The target was MqsR, the motility quorum-sensing regulator toxin from Actinomycetes.

Target sequence: MELDPPRLVDRWPKLGRQLREALVRDDEAGLASQVDGLLILEMCSCDDDFCQSFYTQPAPNGAYPADRHRNWYPEDDQPGWNGHLILDVVDERIAFVEVLHRPPLD

Starting minibinder: NLEIAETLNLPIDVTPLRPRIERVLKREEAKYANVSVDGVVRGYEHTIFVRAESPRVSLDRLRETMERVIRVVHALVESAAAQ

Predicted starting complex, target first:
């Protein structure tokens, strides 16, 4: 039996909106179109309060493949955005959302 | 091996943060095949020397890794400074 993981936009609607808007602003329409379908599959196990990161694809067994993996983070300072947001993008699909030094999610 | 390095000047004494910084660098390192990342407090308590190296990836990939690591270290230090 598999769990029925929540959607990002249902669990944390403010984060979902901010992520989608930032992706649109940065001309990442392909990634932006994925946001409404993202599932929160697993929270990061780093055990450090500054990190509220989570997987939206199954966690890899090891590293991400170098030739298919890239970072994304918002260009320049974003008014109203607190903390740091980084995506791991694999095969042009969002795989992990890194949320650092941000007030508790929604 | 290709190698790049950056010196980070930080607003607080990061000596007490060394174990947290090391753990965070290892977590980010684990995302990248064939990249090794190391961070060392050098000479002054407000400075971290970060080095990324790899036998197999492009310079662009190594720069991408370094940019991410620097952002993560700054986030950690900002979080610590706010406490």
């Amino acid at each position: 039996m598999e769990l029925d993981p929540p959607r990002l936009v249902d669990r944390w609607p403010k984060l979902g909106r901010q992520l989608r808007e930032a992706l649109v602003r940065d001309d990442e329409a392909g990634l932006a179109s994925q946001v409404d379908g993202l599932l929160i599959l697993e929270m990061c196990s780093c055990d450090d309060d500054f990190c509220q990161s989570f997987y939206t694809q199954p966690a890899p067994n090891g590293a991400y493949p170098a030739d298919r993996h890239r970072n994304w983070y918002p260009e320049d300072d974003q008014p109203g955005w607190n903390g740091h947001l980084i995506l791991d993008v694999v095969d042009e699909r969002i795989a992990f959302v890194e949320v650092l030094h941000r007030p508790p999610l929604d | 091996n290709l190698e790049i390095a950056e010196t980070l000047n930080l607003p607080i004494d990061v000596t007490p943060l060394r174990p947290r910084i090391e753990r965070v660098l290892k977590r980010e390192e684990a995302k990248y095949a064939n990249v090794s990342v190391d961070g060392v407090v050098r000479g002054y308590e407000h400075t971290i020397f970060v080095r990324a190296e790899s036998p197999r990836v492009s310079l662009d990939r190594l720069r991408e890794t370094m940019e991410r690591v620097i952002r993560v270290v700054h986030a950690l230090v900002e979080s610590a400074a706010a406490q």

Every structure and every effect on binding described here was predicted by a computer model rather than measured.

The first variant changed the binder's Arg63 to Thr, and predicted binding stayed about the same. Position 63 lay on helix 2, where neither the long, charged arginine nor the small threonine kept up any contact with the target. The starting design remained the template, the best design so far and the base for the next edit.

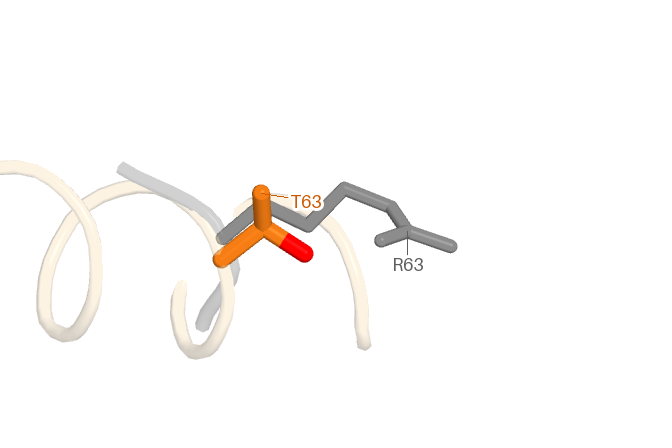
Arg63 to Thr, with the old side chain in gray and the new one in orange; target residues, blue in these close-ups, are too distant to appear here. Here and below, any dashes link polar atoms that lie close in one sampled model; the description keeps to bonds found in a majority of the models.

Changing Glu64 to Gln, also on helix 2, left predicted affinity essentially level. Both residues rested against the target's Arg70 and Asn71 and made the same hydrogen bonds with Asn71, involving backbone atoms. Glutamine has nearly the shape of glutamate, so the negative charge appeared to be dispensable here. The edit was not kept.

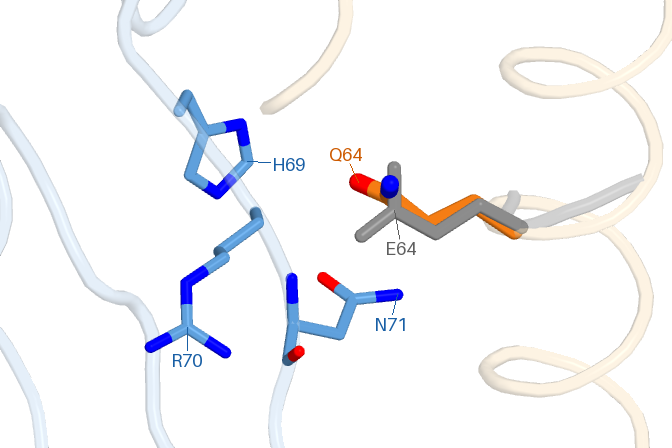
Glu64 to Gln, beside the target's His69, Arg70 and Asn71.

Arg68 to Lys brought neither a predicted gain nor a loss. From helix 2, the arginine lay against the target's Asn71 and Ile86 and formed salt bridges with its Asp88 and Glu98. Lysine preserved all of that, although hydrogen bonds to Asn71 from this position and from the backbone of binder Glu64 disappeared. The binder's Lys31 added a salt bridge to target Glu98. Either positive side chain seemed to suit this acidic patch, and the template kept arginine.

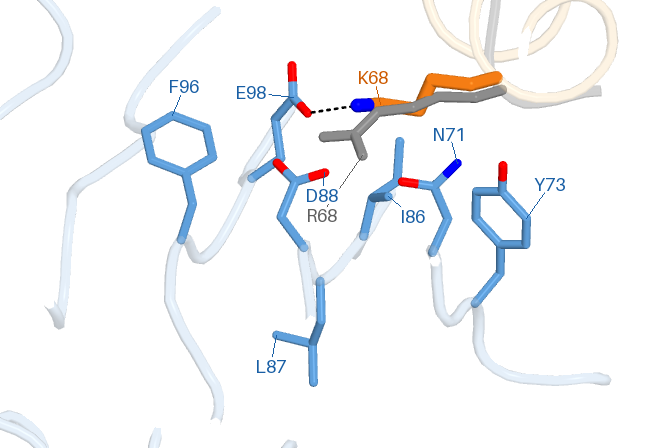
Arg68 to Lys, among target residues including Asn71, Ile86, Asp88 and Glu98.

On helix 1, Val24 to Leu was predicted to bind about as well as the template. Valine touched the ring of the target's Phe50, and the larger leucine did likewise without finding another partner. Either hydrophobic side chain apparently served, and valine stayed.

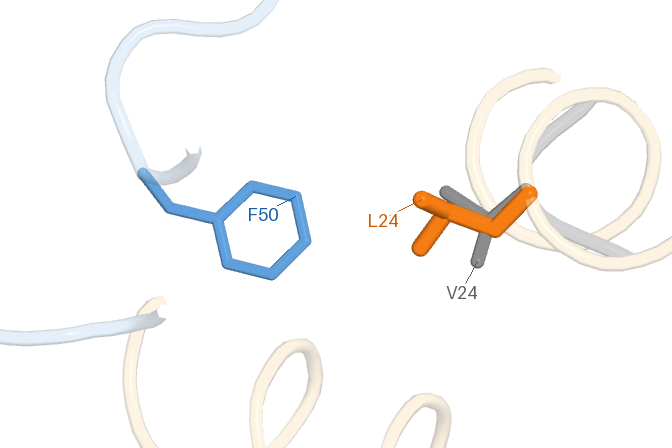
Val24 to Leu, next to the target's Phe50.

Ala30 to Gly made no real difference to predicted binding and was set aside. This helix 1 position only grazed the target's Gly62 and Ala63, with or without its methyl group, so there was probably little to lose. Elsewhere, binder Glu64 slipped off target Arg70 at no evident cost.

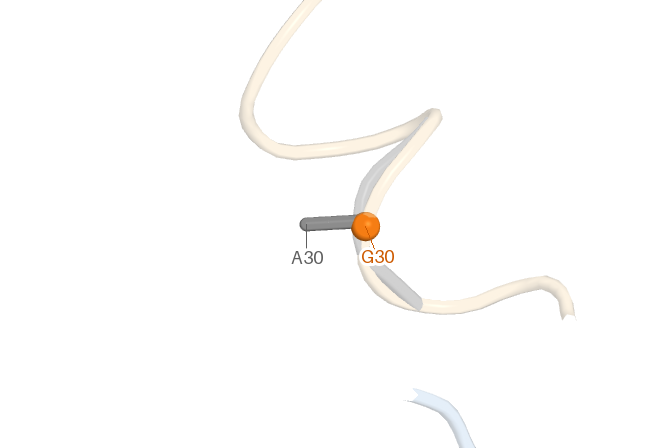
Ala30 to Gly, with no target residue near enough to be drawn.

A variant combining Arg20 to Trp, Glu64 to Val and Arg68 to Glu was predicted to bind worse and was dropped. On helix 1, Trp20 traded a salt bridge with target Asp48 for a hydrogen bond, and leaned on that residue and Phe50. Val64 lost the hydrogen bonds to target Asn71 and hardly reached it. Glu68 put a negative charge beside the target's Asp88 and Glu98, where salt bridges had been.

New salt bridges, from binder Arg23 and Arg27 to target Asp48 and from binder Lys31 to target Glu98, did not make up the difference. Repulsion at position 68 was a plausible cause, given that lysine had been tolerated there, but the three edits could not be judged separately.

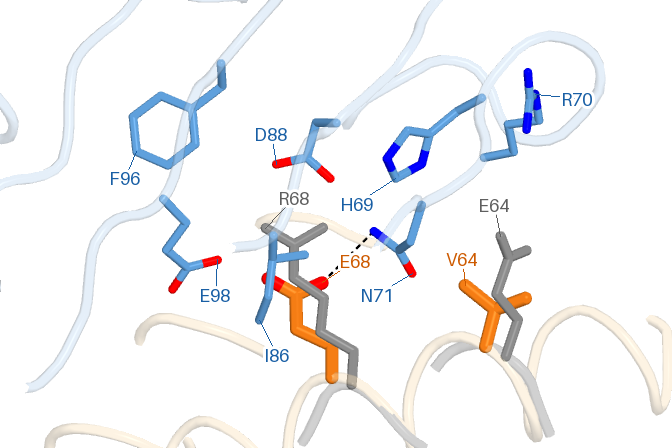
Arg68 to Glu and Glu64 to Val, with target residues including Asn71, Ile86, Asp88 and Glu98.

With Glu78 to Gln, toward the end of helix 2, predicted affinity held steady. The amide formed a hydrogen bond with the target's His84 and sat against its His101, just as the acid had. On this template the charge seemed to matter little, and glutamate was retained.

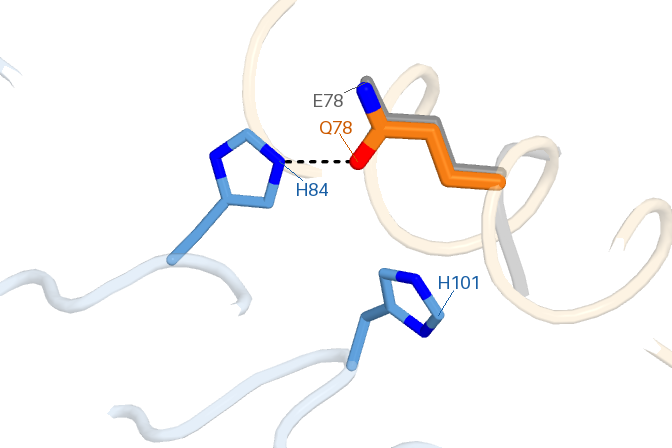
Glu78 to Gln, with the target's His84 and His101.

Glu28 to Gln, on helix 1, was predicted to bind better. The glutamate had sat close to the target's Glu98, bringing like charges together. Glutamine offered a neutral amide of similar size, which formed a hydrogen bond with that same residue. Turning a repulsion into an attraction was the likely source of the gain. Nearby, binder Lys31 shifted its packing from target Phe96 to Asp88. This variant became the template.

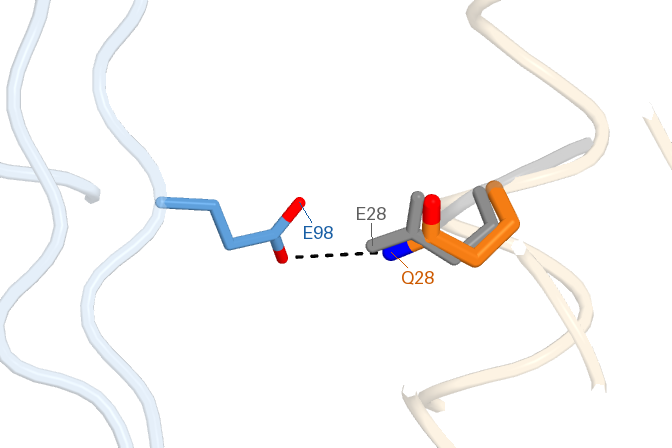
Glu28 to Gln, beside the target's Glu98.

Ala33 to Pro, in the loop after helix 1, gave a poorer predicted binder. Alanine had only brushed the target's Ala63 and Tyr64, whereas proline settled against its Ala63 and Ala66. Closer contact did not explain the loss. Proline restricts the backbone and may have strained the loop, and the template kept alanine.

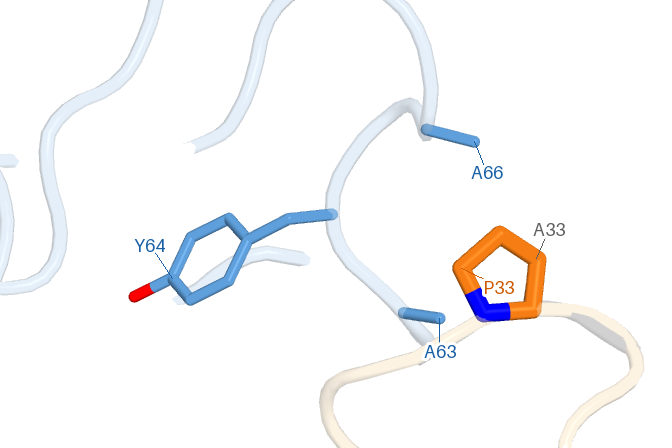
Ala33 to Pro, near the target's Ala63, Tyr64 and Ala66.

Arg63 to Thr was tried again, now alongside Gln28, and predicted affinity rose. As before, neither residue had a lasting contact with the target, so the contacts offered no explanation. An edit that had been neutral on one template was a predicted gain on another, and Thr63 was carried forward.

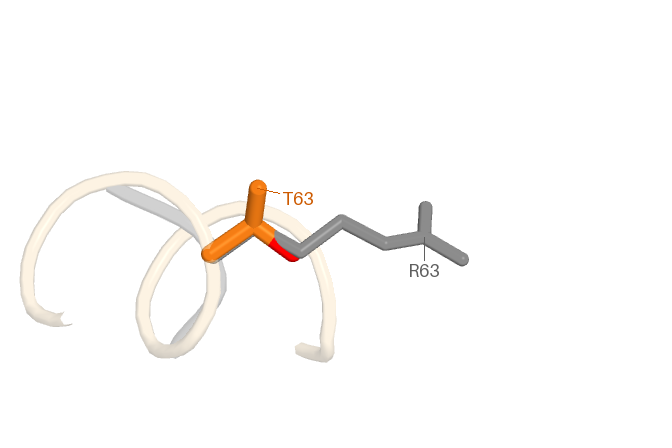
Arg63 to Thr, with no target residue within drawing distance.

Together, Arg20 to Glu, Arg27 to Pro and Ala82 to Ser produced a large predicted loss. In the template, Arg20 formed salt bridges with the target's Asp48 and Asp49, Arg27 lay against its Cys46, and Ala82 skimmed its His101. The variant could not be placed reliably on the target, so its contacts were unknown. An acid facing an acidic loop and a proline inside helix 1 were both reasonable suspects, though neither was tested alone. All three edits were discarded.

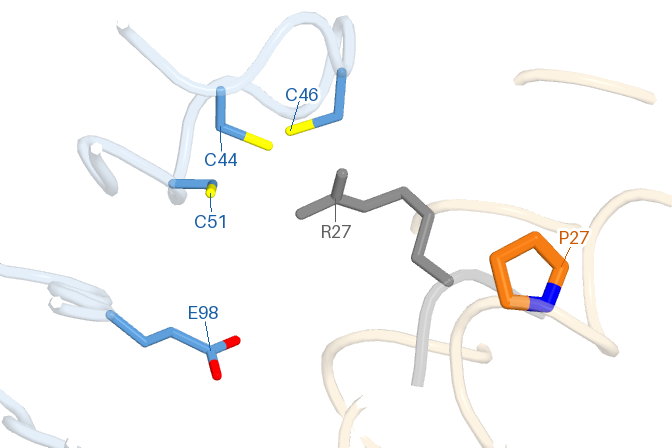
Arg27 to Pro, with the target's Cys44, Cys46, Cys51 and Glu98.

Glu78 to Gln, repeated on the template carrying Gln28 and Thr63, was predicted to bind far worse. Glutamine again kept the hydrogen bond to target His84 and the contact with target His101, leaving the drop unexplained. Its earlier tolerance had not carried over to this sequence, and Glu78 stayed.

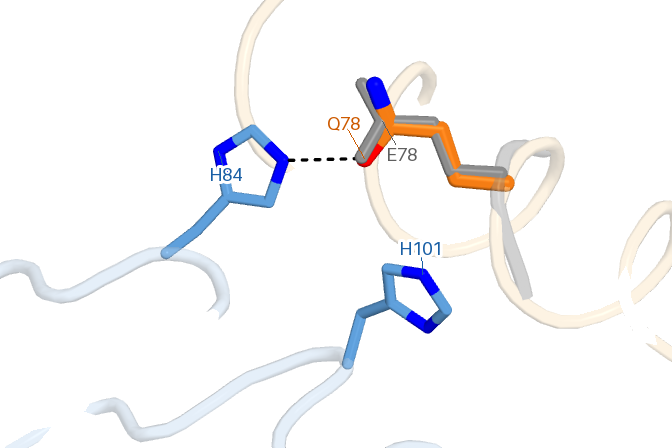
Glu78 to Gln, shown alongside target residues His84 and His101.

Shortening Glu67 to Asp on helix 2 lowered predicted affinity. Glutamate had made a hydrogen bond with the target's Tyr73, but aspartate, one carbon shorter, scarcely touched it. The binder's Arg27 also left target Cys46 and formed a salt bridge with target Glu98. The lost reach may have mattered in this setting, and the template was unchanged.

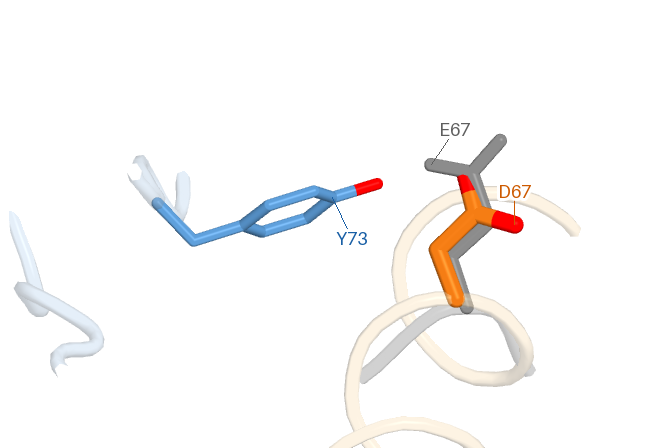
Glu67 to Asp, next to the target's Tyr73.

The loop edit Tyr32 to Leu was a predicted loss. Tyrosine had rested against the target's His69, while leucine made only glancing contact with His69 and Ala63. Packing also loosened between binder Lys31, Glu64 and Arg68 and target Asp88, Arg70 and Ile86, respectively, although Lys31 gained a salt bridge to target Glu98. The broad aromatic ring probably helped seat this whole region, and it was retained.

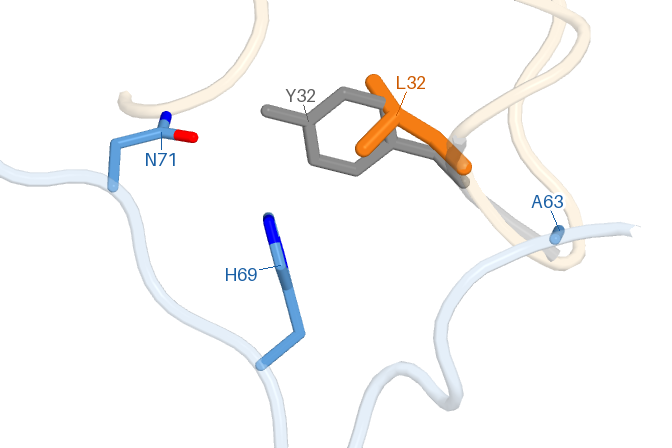
Tyr32 to Leu, with the target's Ala63, His69 and Asn71.

Combining Ile21 to Leu, Thr65 to Val and Glu67 to Asp gave a better predicted binder. Positions 21 on helix 1 and 65 on helix 2 had no consistent target contact before or after, and Asp67 again gave up the hydrogen bond to target Tyr73. Meanwhile, binder Arg71 gained packing against the target's His84 and Ile86, and binder Arg61 lost its contact with target Ala66.

Since Asp67 alone had been a predicted loss, one or both of its companions presumably outweighed or altered its effect, perhaps by adjusting how the helices fitted together. All three edits entered the template.

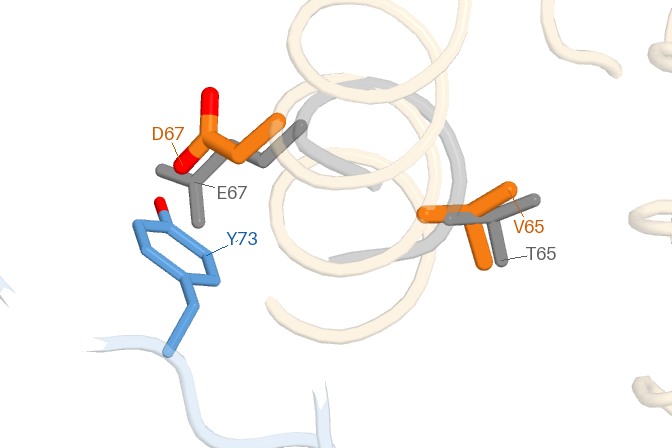
Glu67 to Asp and Thr65 to Val, with the target's Tyr73.

With Arg27 to Trp, Arg71 to Gln and Val72 to Tyr, predicted affinity fell sharply. Trp27 lay against target Cys44 instead of Cys46. On helix 2, Gln71 still reached the target's His84 and Ile86, but lacked arginine's contact with Tyr73, hydrogen bond to the Pro74 backbone and salt bridge with Asp76. Tyr72 extended beyond valine's partner, target Leu100, to Phe50 and Glu98.

New polar contacts appeared elsewhere, but binder Val24 came off target Phe50, and binder Lys31 no longer nestled against target Tyr64 and Asp88. Either the added bulk or the loss of the Arg71 network could have been responsible. None of the edits was kept.

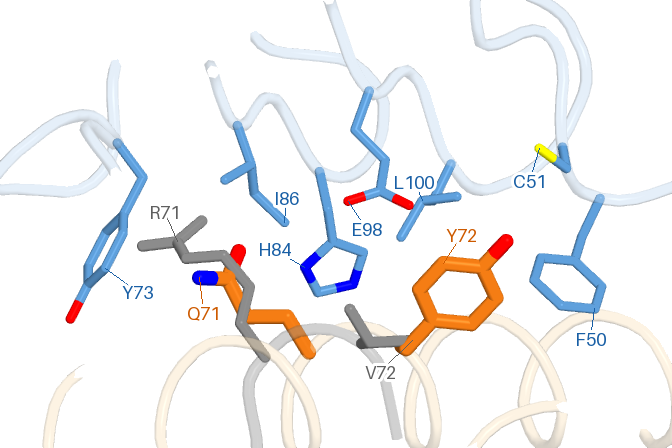
Arg71 to Gln and Val72 to Tyr, among target residues including Phe50, Tyr73, His84, Ile86 and Leu100.

Lys31 to Ile, at the end of helix 1, made a far poorer predicted binder. Lysine had lain against the target's Tyr64 and Asp88, with a backbone hydrogen bond to the former and a salt bridge to the latter. The shorter, uncharged isoleucine held no stable contact, and the binder shifted. Its Val24, Arg27 and Gln28 lost their target partners, while its Arg20 and Arg23 made new contacts around target Cys46 and Asp48. Lys31 appeared to anchor the helix, and it stayed.

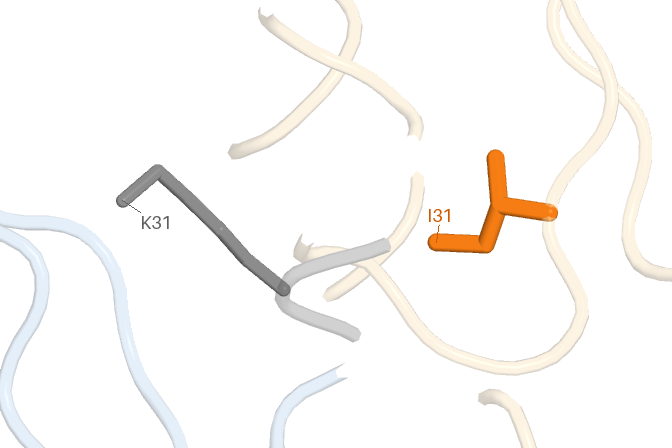
Lys31 to Ile, with the old binder laid onto the new pose and no target residue close enough to show.

At the binder's C-terminus, Gln83 to Ile was predicted to bind worse and was not adopted. Glutamine had lightly touched the target's Asp49, and isoleucine found no regular partner. Farther away, binder Arg71 lost its packing against target His84 and Ile86. That loosening may have contributed, though the contacts did not reveal how a terminal edit would cause it.

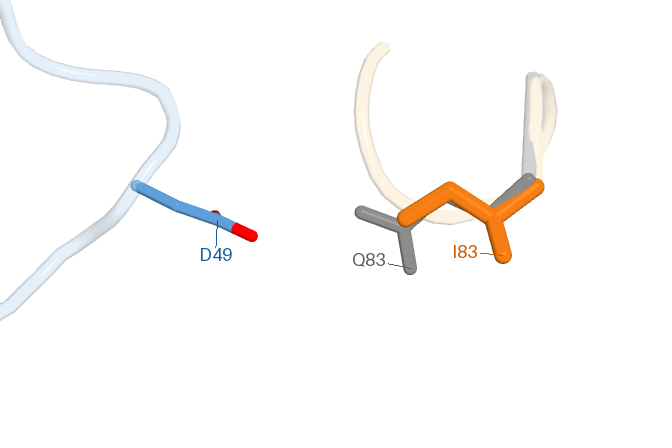
Gln83 to Ile, near the target's Asp49.

Ala30 to His left predicted binding roughly where it was. Histidine rested against the target's Gly62, where alanine had only skimmed Gly62 and Ala63. Together with the earlier glycine variant, this suggested that side chain size mattered little at this edge of the interface. The template kept alanine.

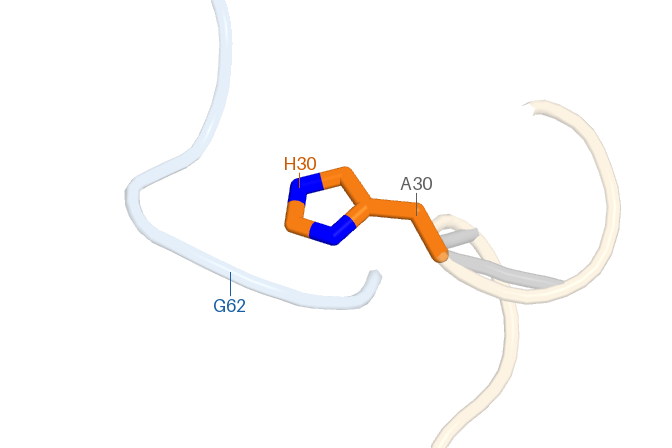
Ala30 to His, beside the target's Gly62.

The best design overall therefore carried Ile21 to Leu, Glu28 to Gln, Arg63 to Thr, Thr65 to Val and Glu67 to Asp. It was predicted to bind far better than the starting design, and its interface was modelled with confidence.

Final sequence: NLEIAETLNLPIDVTPLRPRLERVLKRQEAKYANVSVDGVVRGYEHTIFVRAESPRVSLDRLTEVMDRVIRVVHALVESAAAQ

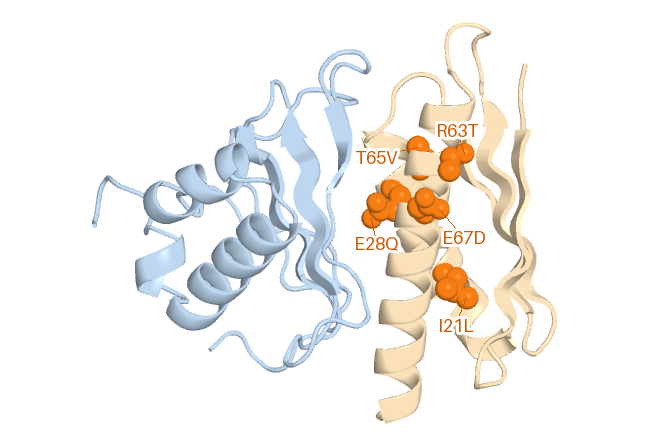
The whole final complex, with the target in pale blue, the binder in pale orange and the side chains that differ from the start as orange spheres.

The predictions favored a binder that complemented the target's acidic Asp88 and Glu98. That meant lysine at binder position 31, a positive side chain at 68 and a neutral hydrogen bond donor, glutamine, at 28. Arginines at binder positions 20 and 71 met further acids, the target's Asp48 and Asp76, although both were only ever replaced alongside other edits.

Around these charges, the favored design covered the target's Phe50 and Leu100 with modest hydrophobic side chains at binder positions 24, 72, 75 and 76. The binder's aromatic Tyr32 and its Arg61 engaged target His69, and either glutamate or glutamine at 64 supplied hydrogen bonds to target Asn71. Glutamate was the safer choice at binder position 78, facing the target's His84 and His101.

The predictions argued against placing acids near the target's acidic patches, swapping binder Lys31 or Tyr32 for aliphatic residues, and introducing proline at 33 or isoleucine at 83. Proline in helix 1 and bulky aromatics at 27 and 72 also looked risky, on the weaker evidence of combined edits. Some predicted gains involved positions that never steadily touched the target, and the same edit could fare differently as the rest of the binder changed, so each preference was best trusted on the template where it was seen.